Biochemist: The target is the flagellar protein FliT from Brevibacillus massiliensis: MMETALEPLLERLLALTLDLEKCVNDPQEEPEEWVKIFEERQGVMDSISSMLANGEVLSEPLKHKYVEKAYHCDQKILPVLNRRKEELAAKIGQLNRRKTANLQYHGYGNFASYGAFFDQKN

The starting minibinder is: SEELERLKEEYDELMEEAEEEGDEELMEAIYLWYLFSNMMIALNEARKYPDNWIELVRLAYNVYAGARKSPEAGAAAHKEFAKAIKALQ

Here is the predicted structure of the unmutated complex.
Amino acid sequence: MMETALEPLLERLLALTLDLEKCVNDPQEEPEEWVKIFEERQGVMDSISSMLANGEVLSEPLKHKYVEKAYHCDQKILPVLNRRKEELAAKIGQLNRRKTANLQYHGYGNFASYGAFFDQKN
Amino acid sequence: SEELERLKEEYDELMEEAEEEGDEELMEAIYLWYLFSNMMIALNEARKYPDNWIELVRLAYNVYAGARKSPEAGAAAHKEFAKAIKALQ
């Protein structure tokens, strides 16, 4: 019974993570849509965390079958989310008016290309 | 935390200018950029701890969800994330 409860949650975690990857890579999907998948995955992660806290053991077979795959998929999602964030920065630059386009602030690495937030940190 | 302070300062400056102009579309874009930035900081830190990935990603999303509700909720979620990271160090 408990084994059944943990494995179905792990299977759903992987499925939701794969769905998230598809969603964030789809240029027609708005952020609201992939946020819904985040919320569902959050609920599954909450349930998994509770079970582990109550003494359930994440066996090596389950870890390899589900968790490692979801982790690797999630690592591919992160750069896509970063690109979406950079698109918002570009939109901010396009919408900005004269005041924020001052050459002092804009003269190097404007908002659109200023991935420096991440380059300098990682 | 220095990264978070710089992010907050940049957000405040951008939002102040957008509010002064009454540019609602720009304000929304700046707000969404800020929410993504908060979550991305937490997610990048979570990648360093693959054995705790499930718990850390869960907490990282709480940063986004909290910041979406209010600055105070976002700050509280960041504290919980930082506490979890400290416990792993």

Structural biologist: All structures and binding effects here are computed, and would need confirming by experiment.

Biochemist: What does M40L + R58N do to the binder?

Structural biologist: It gives a predicted gain and becomes the parent. On binder helix 2, L40 keeps methionine's contacts with FliT L81 and N82 but trades L78 for K85. On helix 3, N58 replaces arginine's salt bridge to FliT D46 with a hydrogen bond and also bonds to Q42. The binder shifts as well, so neither mutation can take sole credit.

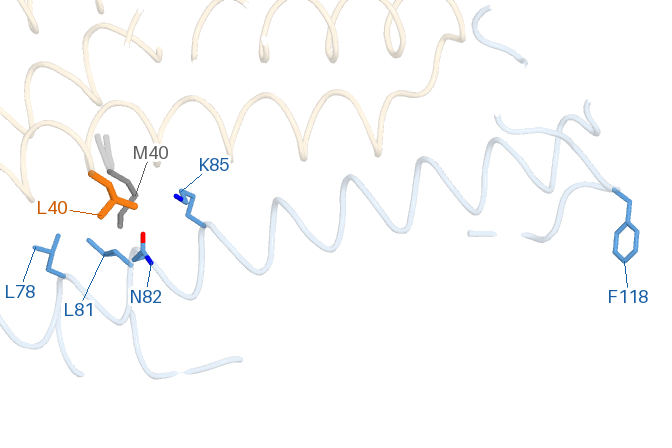
M40L is shown near FliT L78, L81, N82 and K85, with the old side chain gray, the new one orange and target residues blue. The close-ups each come from a single predicted structure, whose polar contacts are dashed; the text goes by what most predictions agree on, which may be fewer bonds.

Biochemist: And E17Y + F36W on that parent?

Structural biologist: Predicted binding is weaker. Y17, on helix 1, gains a contact with FliT K99, while binder D23 loses its salt bridge to that lysine. W36 keeps FliT W34 and K85 and adds R84, but gives up P31 and L88. The larger ring may fit less well, though the tyrosine could also be responsible.

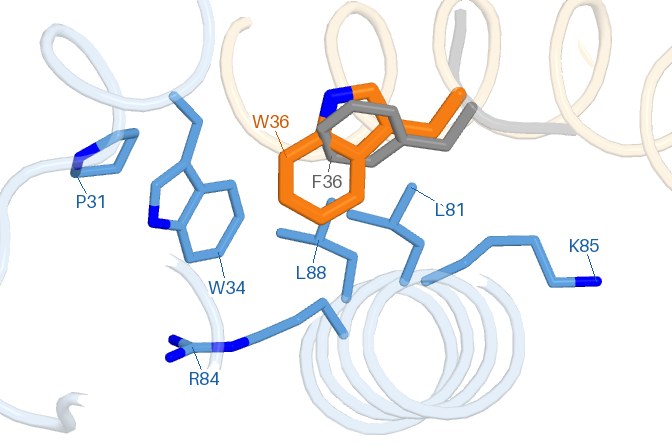
F36W is shown among FliT P31, W34, R84, K85 and L88.

Biochemist: What about E25W + A29Y, both on helix 2?

Structural biologist: The pair is predicted to impair binding. W25 has no lasting contact where glutamate lay against FliT L95. Y29 reaches FliT L88, which alanine only grazed, but the binder moves and its W53 loses a hydrogen bond to FliT D74. The added bulk may disturb the fit farther along the interface.

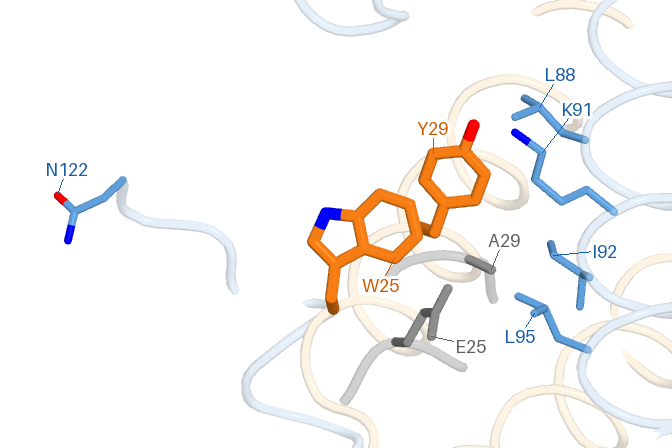
E25W + A29Y is shown near FliT L88, K91, I92 and L95.

Biochemist: How does L43I + Y61F fare?

Structural biologist: That design is predicted to bind worse. I43 touches FliT L78 just as leucine did. F61, on helix 3, keeps FliT F38 but loses E39 and Q42, and the binder repositions. Tyrosine's hydroxyl plausibly suits those polar neighbors, although this step does not isolate it.

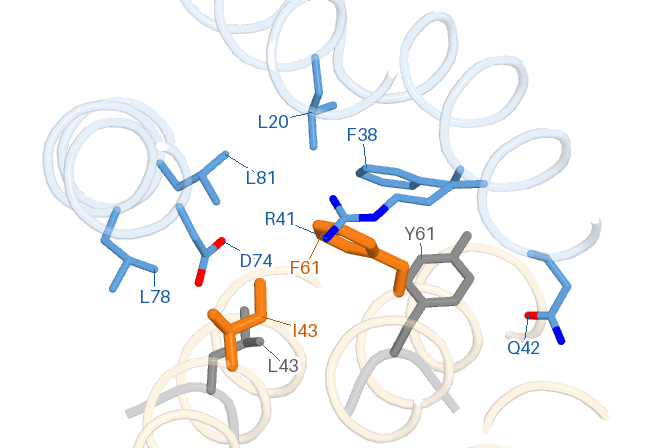
L43I + Y61F is shown with FliT F38, Q42 and L78.

Biochemist: What happens with E21I alone?

Structural biologist: The result is a predicted loss. Glutamate, on helix 1, only brushed FliT K99 and L103, whereas isoleucine rests against N96 and K99. However, the binder shifts, separating its E25 from FliT L95 and its L26 from I92. The new contacts apparently do not repay the ones lost on helix 2.

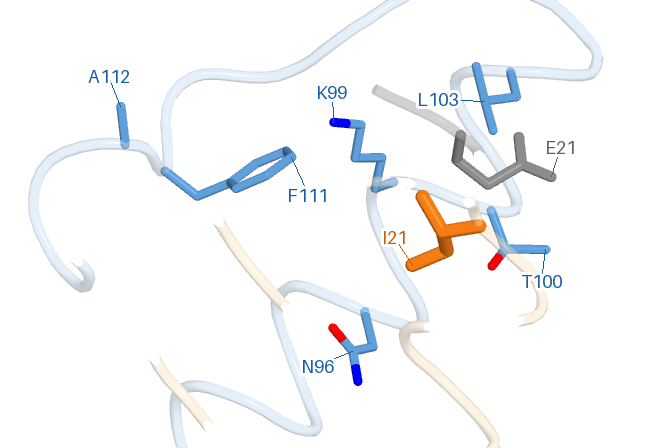
E21I is shown beside FliT N96, K99 and L103.

Biochemist: And E21D + D23W?

Structural biologist: Predicted binding is essentially unchanged, so the parent stays. In the binder's loop, W23 gives up aspartate's salt bridge to FliT K99 and lies against K99 and N102. D21 now makes a salt bridge to that lysine, which may compensate.

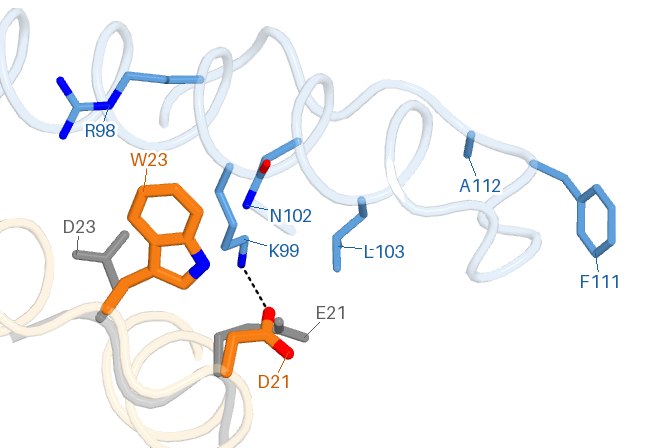
E21D + D23W is shown near FliT K99 and N102.

Biochemist: What comes of E25Q + L43H?

Structural biologist: They bring a predicted loss. Q25 loses glutamate's contact with FliT L95. H43 stays against FliT L78 and adds a hydrogen bond to D74, while binder N58 loses one to Q42. A polar ring may suit this largely hydrophobic spot less than leucine, but either mutation could be the cause.

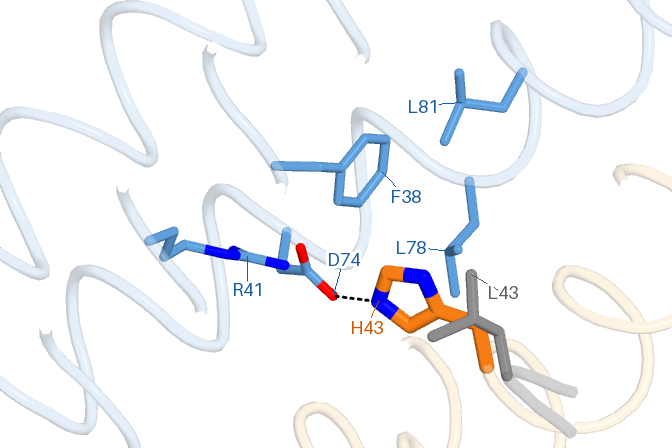
L43H is shown with FliT F38, D74 and L78.

Biochemist: What does R47A do, near the end of helix 2?

Structural biologist: It is predicted to improve binding and is carried forward. Alanine loses arginine's contact with FliT L78 but keeps the hydrogen bond to Y71, which uses the binder's backbone. Binder N58 also gains a backbone hydrogen bond with FliT Q42. I infer that the long side chain costs more than its contact provides.

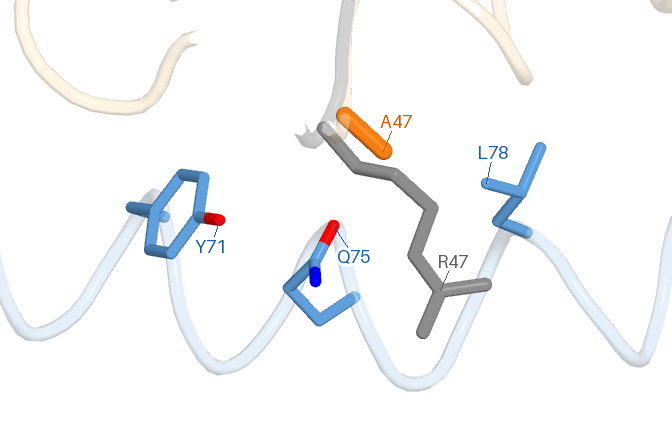
R47A is shown near FliT Y71, Q75 and L78.

Biochemist: How about L40V + N58R on this parent?

Structural biologist: Predicted binding is stronger, making this the new parent. The smaller V40 still touches FliT L81, N82 and K85. R58 restores the salt bridge to FliT D46 and reaches S49. As the binder resettles, its L35 meets FliT F118 and its F36 adds L81 and R84. Both charge pairing and a changed fit could contribute. Since position 58 changes alongside position 40 each time, arginine's own effect remains uncertain.

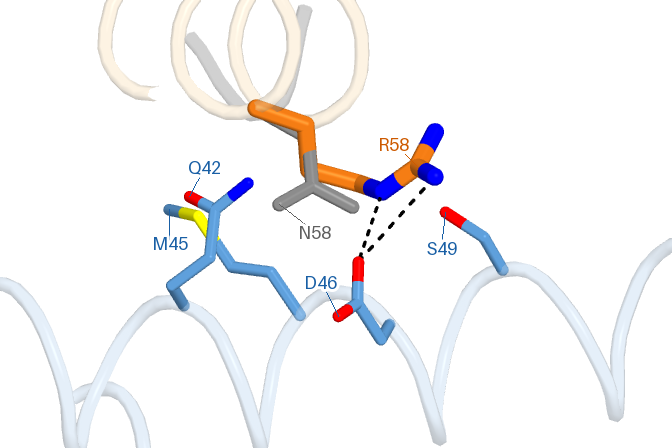
N58R is shown with FliT Q42, M45, D46 and S49.

Biochemist: What is the effect of M39I + W53F?

Structural biologist: This pair is predicted to bind much worse. I39, on helix 2, loses methionine's contact with FliT F38. F53, on helix 3, keeps FliT A70, Y71 and D74 but exchanges M45 for V67. The binder also moves, and its Y61 loses a hydrogen bond to FliT E39. This step alone cannot divide the cost between them.

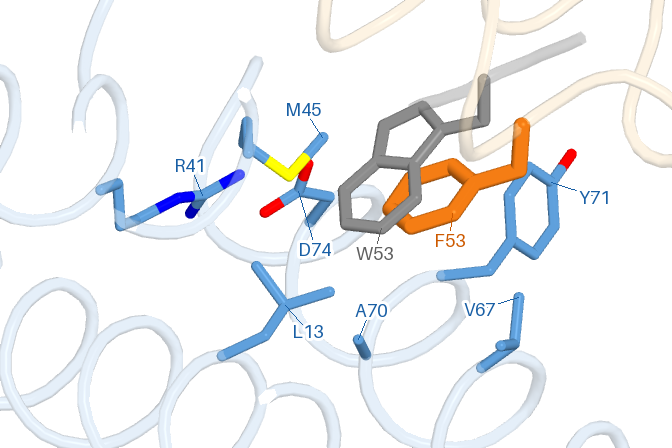
W53F is shown among FliT M45, V67, A70, Y71 and D74.

Biochemist: And M15I + W53F?

Structural biologist: There is no appreciable predicted change, and the parent is retained. I15, on helix 1, loses only a glancing contact with FliT Y114. F53 keeps tryptophan's partners, FliT M45, A70, Y71 and D74. The smaller ring seems adequate, which points toward M39I in the previous step, perhaps because branched isoleucine lacks methionine's reach.

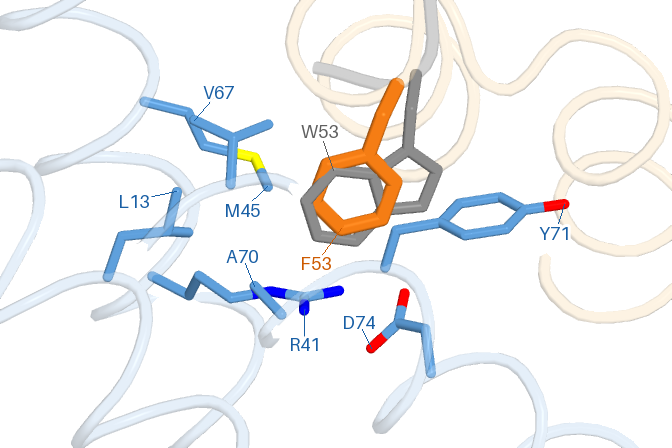
W53F is shown with FliT M45, A70, Y71 and D74.

Biochemist: What about Y49H + W53F?

Structural biologist: Predicted binding again stays about level, and neither mutation is kept. Loop position 49 makes no persistent contact with FliT as tyrosine or histidine. F53 preserves the same partners despite a shift of the binder, further suggesting that either aromatic residue can serve.

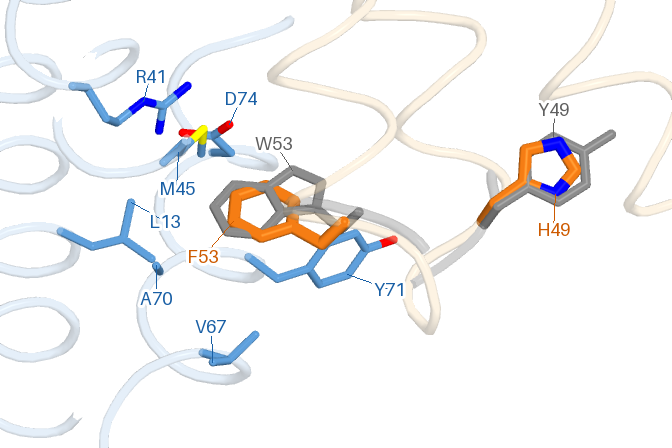
Y49H + W53F is shown with FliT M45, A70, Y71 and D74.

Biochemist: How does A47R + W53F compare with the parent?

Structural biologist: It gives a large predicted loss. F53 holds its contacts, while R47 hydrogen-bonds to FliT Q75 and touches L78. Yet at the far end of helix 2, binder E25 loses FliT L95 and R98, and binder L26 loses I92. Arginine is the likelier cause, given that W53F is tolerated in other pairs and R47A is favorable alone.

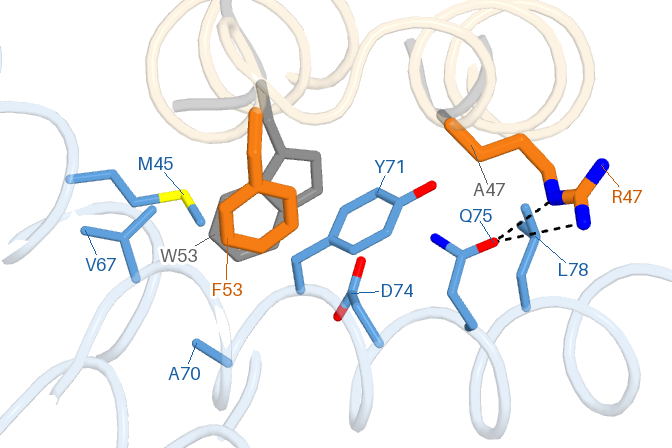
A47R + W53F is shown near FliT M45, Y71, Q75 and L78.

Biochemist: What do M27F + Y64H do?

Structural biologist: They leave predicted binding much the same, so the parent stands. F27, on helix 2, loses methionine's contact with FliT Y114. H64, on helix 3, gives up tyrosine's contact with FliT F118 and only skims V35. Those lost contacts appear to contribute little.

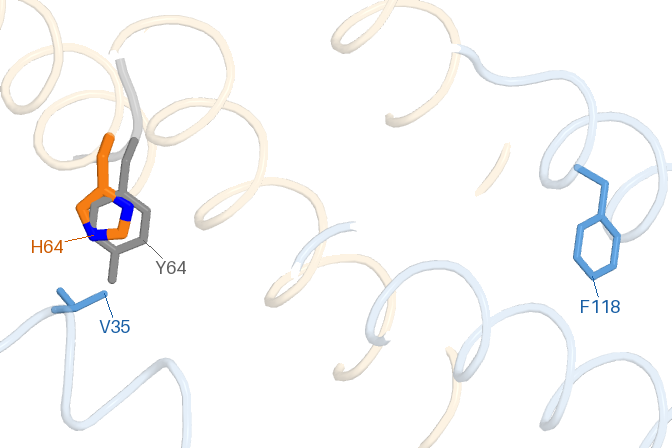
Y64H is shown with FliT V35 and F118.

Biochemist: And G22T + S37E?

Structural biologist: Predicted binding is far weaker. E37, on helix 2, adds a salt bridge to FliT K85, which serine already touched. Neither glycine nor threonine at 22 has a stable target contact. The binder shifts, losing contacts from its E25, L35 and F36 to FliT L95, F118 and R84, respectively. Threonine may strain a loop that needs glycine's flexibility, or glutamate may crowd the interface; the contacts do not settle it.

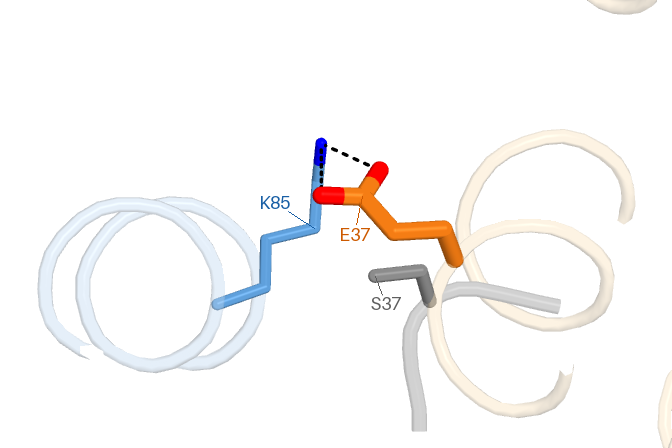
S37E is shown beside FliT K85.

Biochemist: What about A47K by itself?

Structural biologist: It is predicted to impair binding severely. Lysine keeps the backbone hydrogen bond to FliT Y71 and adds contact with L78, but binder E25 and L26 lose the same partners as with A47R. This single mutation suggests that a long side chain here disturbs the seating of the whole helix.

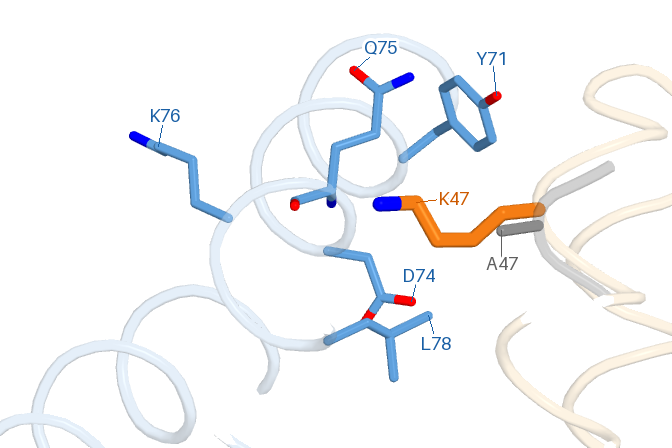
A47K is shown near FliT Y71, Q75 and L78.

Biochemist: And A47Q + P50V?

Structural biologist: That combination is predicted to bind worse. Q47 lies against FliT Y71, Q75 and L78, and V50, in the following loop, touches Y71 as proline did. The same distant contacts of binder E25 and L26 disappear. Glutamine is neutral, so size may matter at 47 as well as charge, although P50V could contribute.

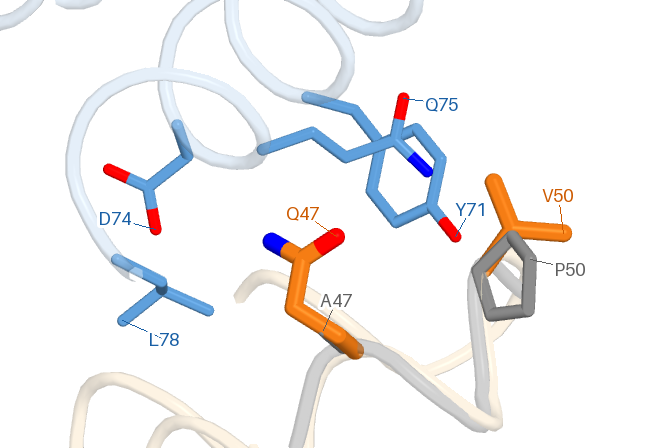
A47Q + P50V is shown with FliT Y71, Q75 and L78.

Biochemist: Which design is best overall?

Structural biologist: The parent produced by L40V + N58R is predicted to bind much better than the start, and its interface is modelled with confidence. Because position 58 returns to arginine, its net mutations are M40V + R47A.

Its sequence is: SEELERLKEEYDELMEEAEEEGDEELMEAIYLWYLFSNMVIALNEAAKYPDNWIELVRLAYNVYAGARKSPEAGAAAHKEFAKAIKALQ

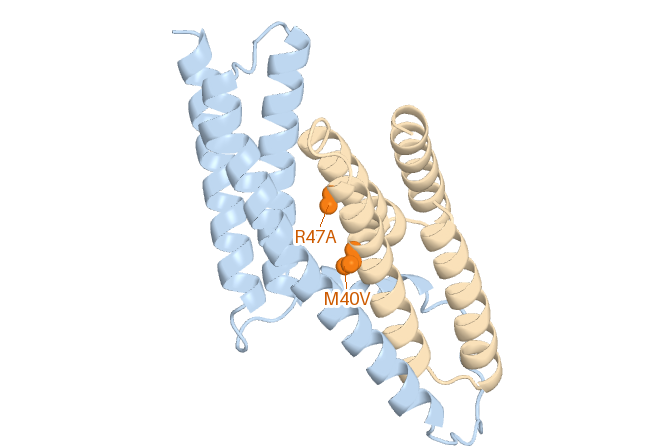
The final complex is shown with FliT pale blue, the binder pale orange and side chains that differ from the start as orange spheres.

Biochemist: So what does FliT want from a binder?

Structural biologist: The predictions favor an interface carried by binder helices 2 and 3. On helix 2, hydrophobic L26, I30, W33 and F36 cover the FliT face running from L81 through L88 and I92 to L95, with binder E25 pairing with FliT R98. Binder M39 and L43 meet FliT F38, compact V40 sits by L81, and position 47 does best as alanine, leaving its backbone to bond with FliT Y71.

On helix 3, they favor an aromatic residue at 53 and aliphatic I54 and V57 around FliT M45. Polar groups complete the face: binder R58 pairs with FliT D46, Y61 hydrogen-bonds to E39, and N62 to Q42. Several of these residues are never varied, so their roles rest on modelled contacts alone.

The clearest things to avoid are long side chains at binder position 47 and isoleucine at 21. Evidence from pairs also cautions against M39I, Y61F, extra bulk at 25, 29 or 36, and G22T + S37E. The predictions favor keeping helix 2 seated along its length over adding a local contact at its expense.